Designing a nanobody against a Paracoccaceae DUF2147 protein

An aspartate lies on a strand of this target, its charged side chain close to a surface of valines, leucines and tyrosines. The target is a DUF2147 domain-containing protein from Paracoccaceae, and the binder was a nanobody. All structures and effects on binding here were computed with a model, and none was measured.

Target sequence: MVFRPYLFAAVLISASVAALSAQADPIQGTWQVEPDHKGQVGQVVIRRCGESFCGRVVKVHDSTGKSVVTRSMGRDLFWGLKAKGNGRYEGGRVWVPLYDREYDAKAQLRGDRLRVLGCIGPLCDGQTWFRSR

Starting nanobody: QVQLVESGGGLVQAGGSLRLSCAASGSIFGIPRMGWYRQAPGKQRELVAAITDGGSTNYADSVKGRFTLSRDNAKNTVYLQMNSLKPEDTAVYYCNVQGWGQYWGQGTQVTVSS

In silico complex, binder last:
């Protein structure tokens, strides 16, 4: 009875694993937006949109946890953000519902915190979002 | 980024008065809401007073009639006049501003001795 060594069968599977090892960017996922002055909290899903990232409001709830419908529901808050390394994302646009205006967008990821900025030229301001789940 | 500078805290006897101020700088979108929160030892942070850029105010029940919040929109500065102070008003007082982002001051201690 002759045993055949299969020492290299795992090598062929490694090519498939290498294709799957293209890792999701850490900005992707569900993020909780800062409460507004009414205590309403949004949830934004960030996903890859072509060669960039976009963020869409998927849920809003009030201070008691009840779901509410706002004009931002189901709408992209930002789009066109591109990774620049070291947790930096630039080159996009953000719609700020409070002012009903678009600005140049930037973001800085640090662990479970995401600083999302709207900019007018070199001057920027925005929110800090917290990773959900 | 918005920066907040608080002043006016300190030690005062019961029945006395203090005036807190908070100046906001670095806002590029405007600041629709400014106000004060406080946190006493062992307690949760609570709203004291808030004012909109249109001048509408909201006060905690425990301070209504004793505290007056006002705002200078040109300076992005709020003032909290605290009269008839009580020992239970002893806390760290935090300036808060709300626009697209939310920002907090470093806190200023108010101590009311009996």
């Amino acid at each position: 009875m002759v045993f055949r060594p299969y020492l290299f069968a795992a090598v062929l599977i490694s090519a498939s694993v290498a294709a799957l090892s293209a890792q999701a960017d850490p900005i992707q996922g569900t993020w909780q937006v800062e409460p507004d002055h009414k205590g309403q909290v949004g949830q934004v899903v960030i996903r890859r949109c072509g060669e960039s990232f976009c963020g869409r409001v998927v849920k809003v709830h009030d201070s008691t946890g009840k779901s509410v419908v706002t004009r931002s529901m189901g709408r992209d808050l930002f789009w066109g953000l591109k990774a620049k390394g070291n947790g930096r994302y630039e080159g996009g646009r953000v719609w700020v519902p409070l002012y009903d205006r678009e600005y140049d967008a930037k973001a800085q990821l640090r662990g479970d915190r995401l600083r999302v900025l709207g900019c007018i030229g070199p001057l920027c301001d925005g929110q800090t979002w917290f990773r959900s789940r | 980024q918005v920066q907040l500078v608080e002043s006016g805290g300190g030690l005062v006897q019961a029945g006395g008065s203090l005036r807190l101020s908070c100046a906001a700088s670095g806002s590029i979108f405007g600041i629709p809401r400014m106000g004060w929160y406080r946190q006493a030892p062992g307690k949760q942070r609570e709203l004291v007073a808030a004012i909109t850029d249109g001048g509408s105010t909201n006060y905690a029940d425990s301070v209504k009639g004793r505290f007056t919040l006002s705002r200078d929109n040109a300076k992005n500065t709020v003032y909290l006049q605290m009269n008839s102070l009580k020992p239970e008003d002893t806390a760290v007082y935090y300036c808060n501003v709300q626009g697209w982002g939310q920002y907090w001051g470093q806190g200023t201690q108010v101590t009311v001795s009996s």

That aspartate, D125, met both CDR1 and CDR3 of the nanobody. Numbering runs sequentially along each chain, with no antibody scheme. Every substitution was made in the binder, and each candidate was compared with its parent, the best design up to then.

The first candidate changed Y to H at position 103, in CDR3. The tyrosine had hydrogen bonded to target R115 and D125 and rested against the latter. Predicted binding was stronger, and this became the parent. Histidine kept only the bond to D125, so the contacts did not explain the gain.

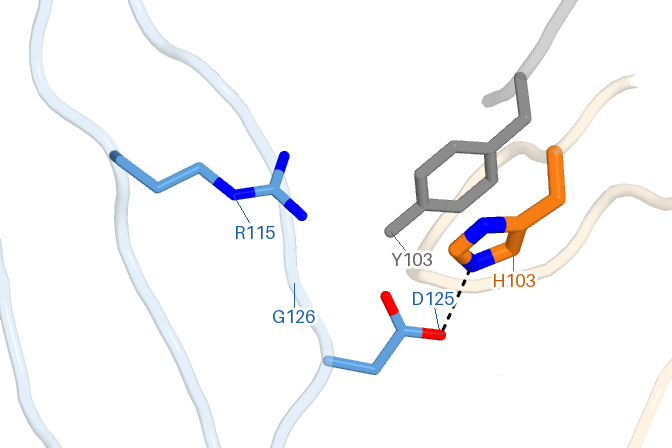
Y to H at position 103 near target R115, D125 and G126, with the old side chain gray, the new one orange and target residues blue. Throughout, dashed lines are the polar contacts of just the one model drawn; some don't hold up in repeat predictions, and the text doesn't count them.

Next came F to Y at position 29, G to Y at 30 and G to N at 99. In CDR1, F29 had lain against target Y99, Y103, G118 and D125, and G30's backbone had bonded to target Y99. Binder G99, in CDR3, had grazed target L98 and Y99. Predicted affinity fell steeply, and no reliable binding arrangement emerged. Replacing two glycines may have crowded the loops.

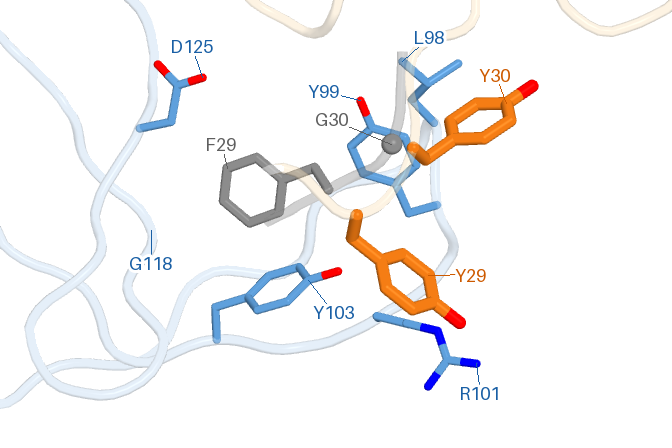
F to Y at 29 and G to Y at 30, overlaid on the parent's pose near target L98, Y99 and Y103.

F to H at position 29 altered that same phenylalanine alone. It was predicted to be deleterious, and the complex became uncertain. A polar ring perhaps fitted poorly against the target's tyrosines.

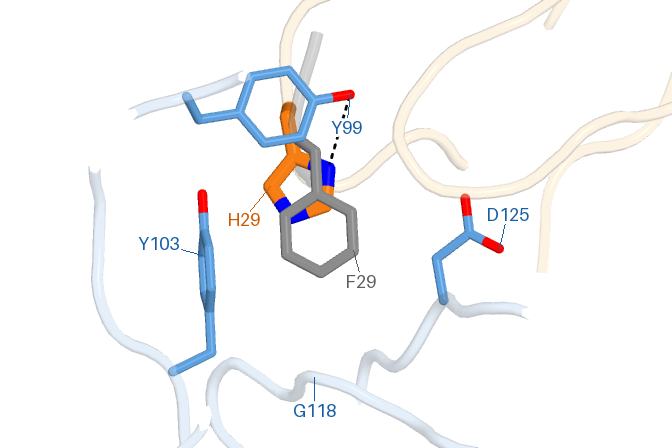
F to H at 29, with target Y99, Y103, G118 and D125.

Another candidate combined F to W at position 29, W to Y at 100 and G to P at 101. In CDR3, W100 had covered target V94, V96, V116, L117 and D125 through Q127, with a backbone bond to Q127, while G101 had skimmed D125 and G126. The set was computed to be highly unfavorable. With no dependable placement, the loss could not be traced to one substitution.

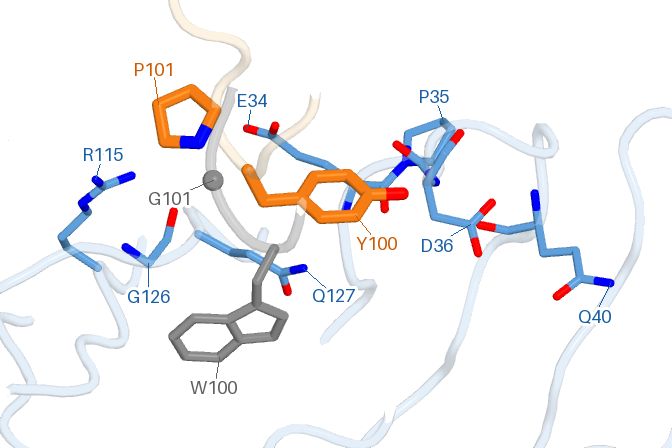
W to Y at 100 and G to P at 101, overlaid on the parent's pose near target R115, G126 and Q127.

W to N at position 100 replaced only that widely contacting tryptophan. Predicted binding was much weaker, and the model could not settle on a complex. A short amide probably cannot cover the hydrophobic strand surface as a large indole ring does.

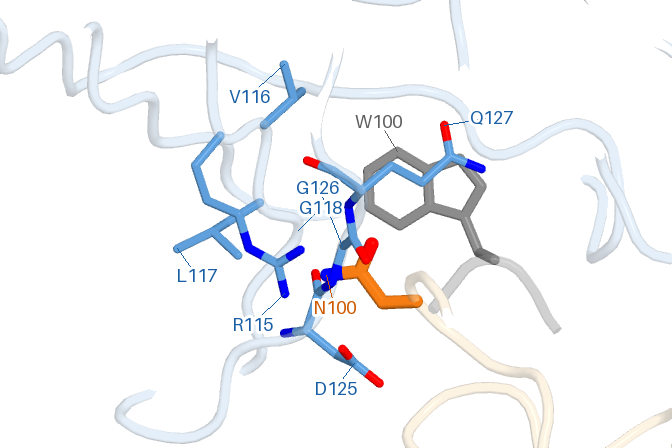
W to N at 100, overlaid on the parent's pose near target V116, L117 and Q127.

In CDR1, I to P at position 28 replaced a residue touching target L123 and C124. Predicted affinity rose sharply, making this the parent. Proline also reached target I120 and D125, and binder H103 settled against D125, though binder R33 and Q98 left target H37. The proline ring may have held the loop in a shape suited to this patch.

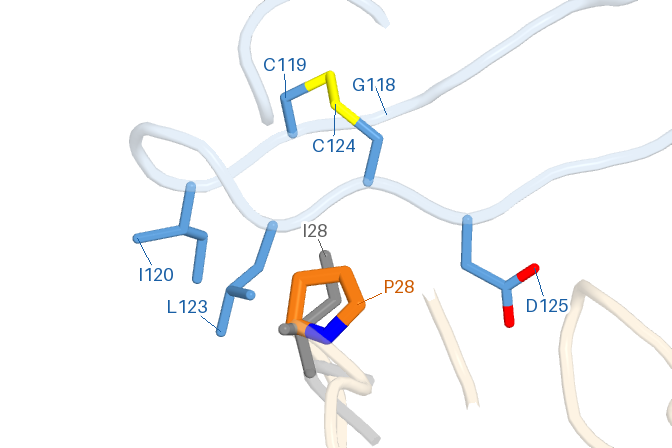
I to P at 28, with target I120, L123, C124 and D125.

G to F at position 30, W to F at 100 and H to Y at 103 were then tried together. G30 had bonded to target Y99, and H103 to D125. W100 had covered the strands and now bonded to target Y99 as well as Q127. The combination was predicted to be severely damaging and gave no trustworthy pose. A smaller ring at 100 or added bulk at 30 could have been responsible.

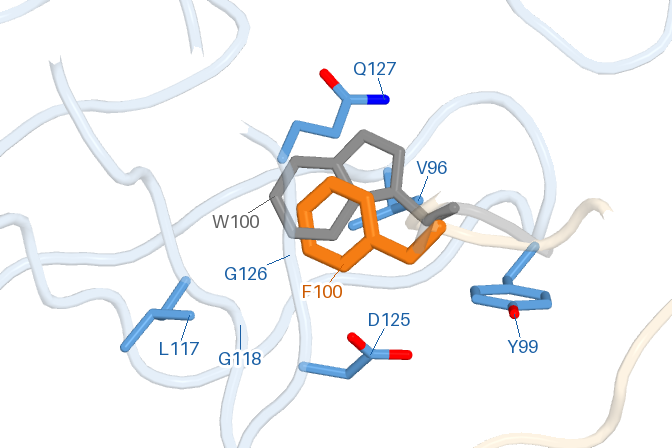
W to F at 100, with target V96, Y99, L117 and Q127.

F to L at position 29 removed the ring lying against target Y99, Y103, G118 and D125. This was computed to be strongly unfavorable. Leucine kept those neighbors and added I120, while binder H103 stopped resting against D125. Such small shifts hardly explained the loss, although a branched chain may fit the tyrosines less well than a flat ring.

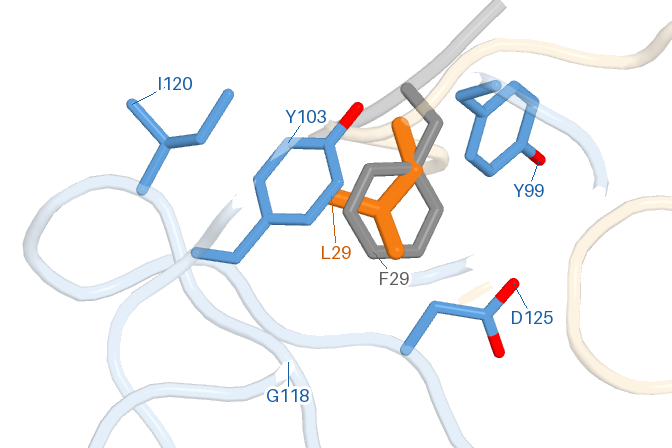
F to L at 29, with target Y99, Y103 and I120.

P to V at position 28 exchanged the residue touching target I120, L123, C124 and D125. Predicted affinity dropped a long way. Valine touched the same residues, but binder W100 lost its backbone bond to target Y99. Since proline outperformed both isoleucine and valine, its backbone constraint probably mattered more than hydrophobicity alone.

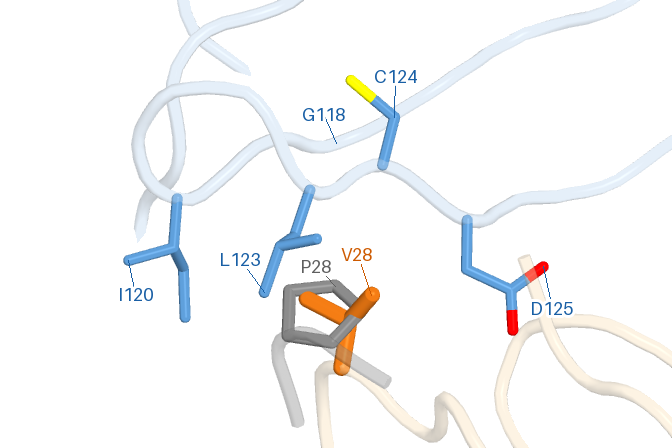
P to V at 28, with target I120, L123 and C124.

A CDR1 candidate carried G to I at position 26, S to G at 27 and F to L at 29. G26 and S27 had only brushed target L123, while F29 had sat against the target's tyrosines. Predicted binding was weaker. I26 still brushed L123, G27 made no lasting contact, and L29 kept the tyrosines but missed D125. Binder W100 gained contact with G118 and a backbone bond to D125, but P28 lost target I120 and H103 no longer rested against D125. The leucine, damaging alone, plausibly contributed.

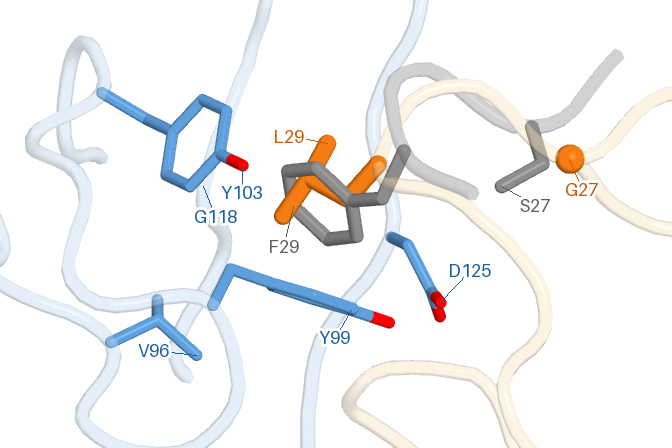
F to L at 29 and S to G at 27, with target Y99, Y103 and D125.

W to D at position 100 put a carboxylate where the indole had covered the target's valines and L117. It was predicted to be highly deleterious, with no credible complex. As with asparagine, hydrophobic coverage was probably lost, and a negative charge near target D125 may have added repulsion.

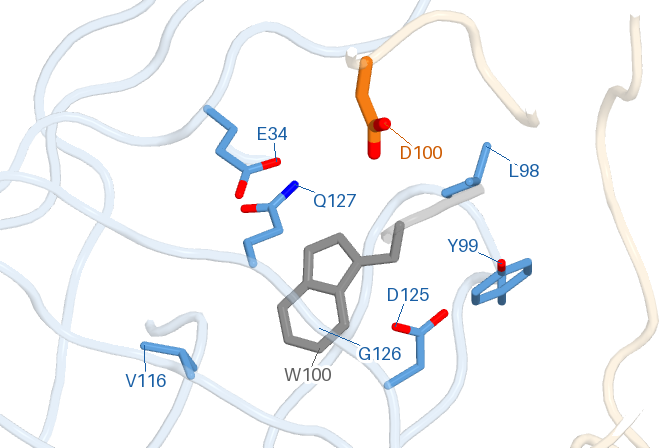
W to D at 100, overlaid on the parent's pose near target V116, D125 and Q127.

F to S at position 29 shrank the side chain touching target Y99, Y103, G118 and D125. This was predicted to be beneficial and became the parent. Serine stayed against both tyrosines and hydrogen bonded to target Y103, which binder P28 now reached too. The backbones of binder W100 and G101 gained bonds to D125, though W100 lost its bond to target Y99 and H103 stopped resting against D125. A small hydroxyl side chain may have let the loops settle in a way the larger histidine and leucine could not.

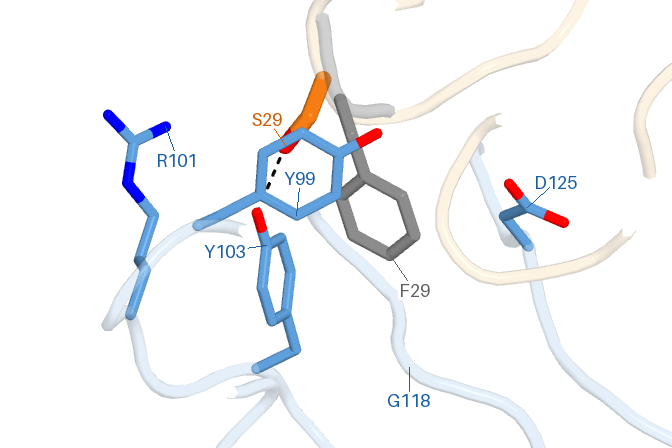
F to S at 29, with target Y99, Y103 and D125.

Then came S to Q at position 27, G to K at 30 and G to D at 99. S27 had grazed target L123 and D125, G30 had bonded to target Y99, and binder G99 had lightly met L98, Y99 and D125. Predicted binding was far weaker, and the pose was unresolved. An acid near D125 or a long lysine at 30 might have been at fault.

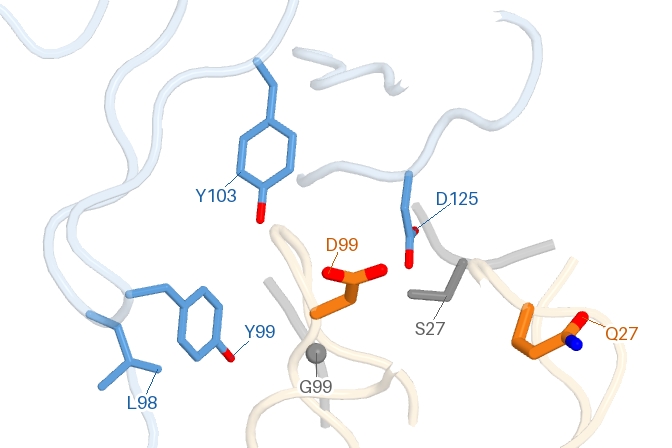
G to D at 99 and S to Q at 27, with target L98, Y99 and D125.

Within CDR3, G to N at position 99, W to L at 100 and G to T at 101 changed the stretch running along target D125. G99 had grazed that residue, W100 had covered the strands, and G101's backbone had bonded to D125 and G126. Predicted affinity plunged, leaving no reliable pose. Losing the tryptophan was a likely contributor, given its single substitutions.

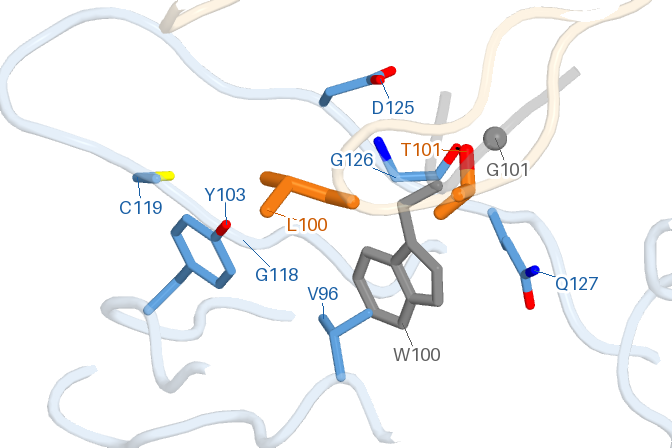
W to L at 100 and G to T at 101, with target V96, D125 and G126.

H to Y at position 103 restored the original residue where histidine had bonded to target D125. The reversal was predicted to be neutral, and the parent stayed. Tyrosine bonded to target R115, D125 and the G126 backbone, and rested against D125. Binder Q1 also reached target L117, and binder G26 bonded to the C124 backbone. Why these additions brought no predicted gain was unclear.

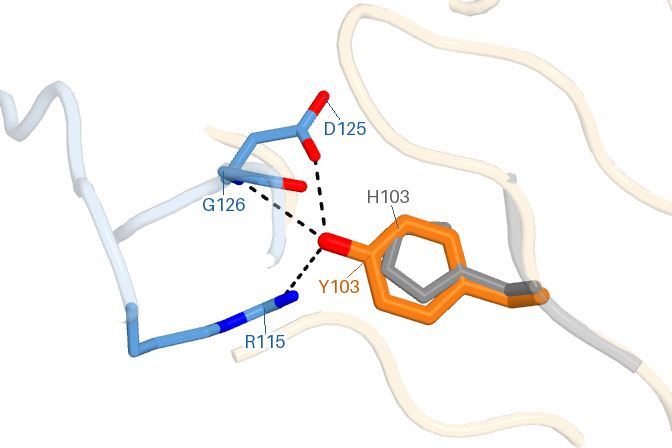
H to Y at 103, with target R115, D125 and G126.

G to S at position 30 and G to S at 99 were next combined with H to Y at 103. G30 had bonded to target Y99, binder G99 had grazed L98, Y99 and D125, and H103 had bonded to D125. The trio was computed to be favorable and became the parent. S30 kept the backbone bond, S99 gained a hydrogen bond to D125, and the tyrosine repeated its contacts from the previous candidate. As tyrosine alone had been neutral, one or both serines probably helped, perhaps through the new bond to D125.

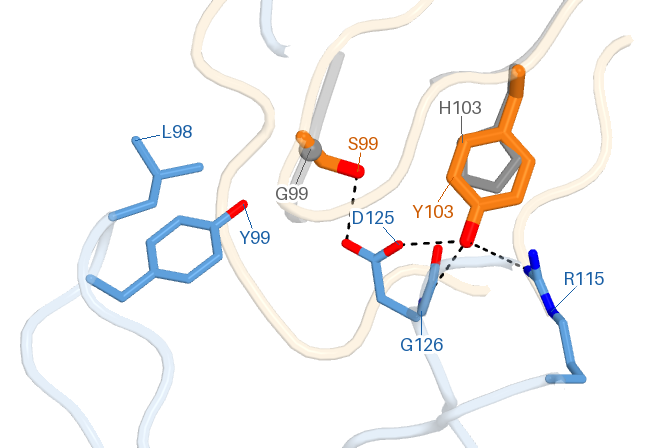
H to Y at 103 and G to S at 99, with target Y99, R115 and D125.

Another candidate made P to A at position 28, S to F at 29 and G to T at 101. P28 had touched target Y103, I120 and L123 through D125, S29 had bonded to target Y103, and G101 to D125. This was predicted to be very damaging. Alanine kept only L123 and C124, phenylalanine spread wider without serine's bond, and threonine bonded to target E34 instead of D125. Binder W100 also lost its bond to D125. Giving up two earlier gains and these backbone bonds probably all played a part.

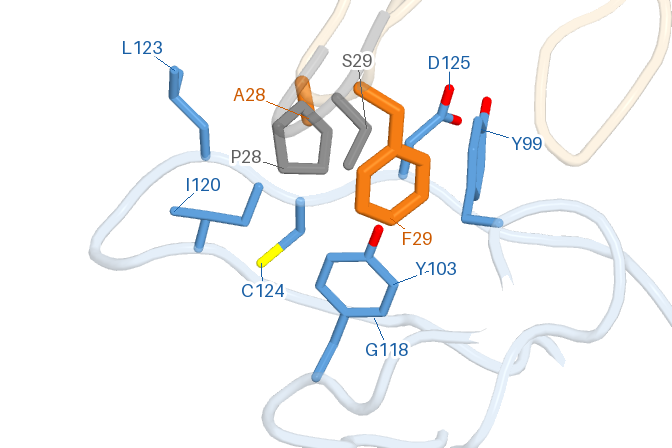
P to A at 28 and S to F at 29, with target Y103, I120 and L123.

The best design overall carried I to P at 28, F to S at 29, G to S at 30 and G to S at 99, with tyrosine back at 103. Its modelled interface was confident, and its predicted binding was much stronger than that of the start.

Final nanobody: QVQLVESGGGLVQAGGSLRLSCAASGSPSSIPRMGWYRQAPGKQRELVAAITDGGSTNYADSVKGRFTLSRDNAKNTVYLQMNSLKPEDTAVYYCNVQSWGQYWGQGTQVTVSS

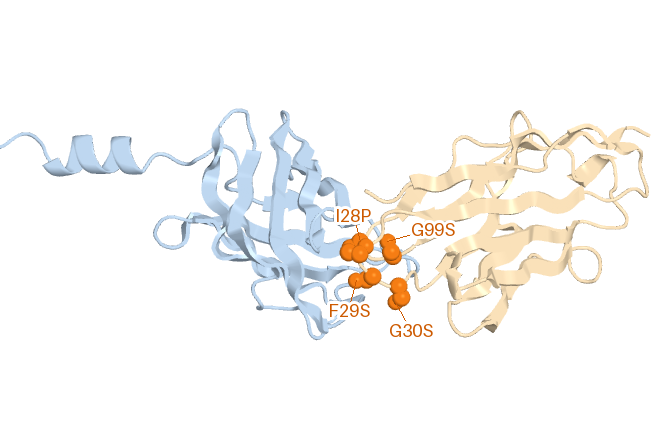
The whole final complex, with the target pale blue, the binder pale orange and side chains that differ from the start as orange spheres.

For this target, the predictions favor a tryptophan at binder position 100, covering target V94, V96, V116 and L117, and a rigid proline at 28 against target I120, L123 and C124. They favor serine at 29, bonding to target Y103, and small residues at 30 and 99. Target D125 appears to want hydrogen bond partners, supplied by serine at 99, the backbone at 100 and 101, and tyrosine or histidine at 103. The predictions argue against asparagine or aspartate at 100, isoleucine or valine at 28, and leucine or histidine at 29. Other residues at 100, large ones at 30 and replacements for glycine at 101 also look risky, though they were tried only in combination.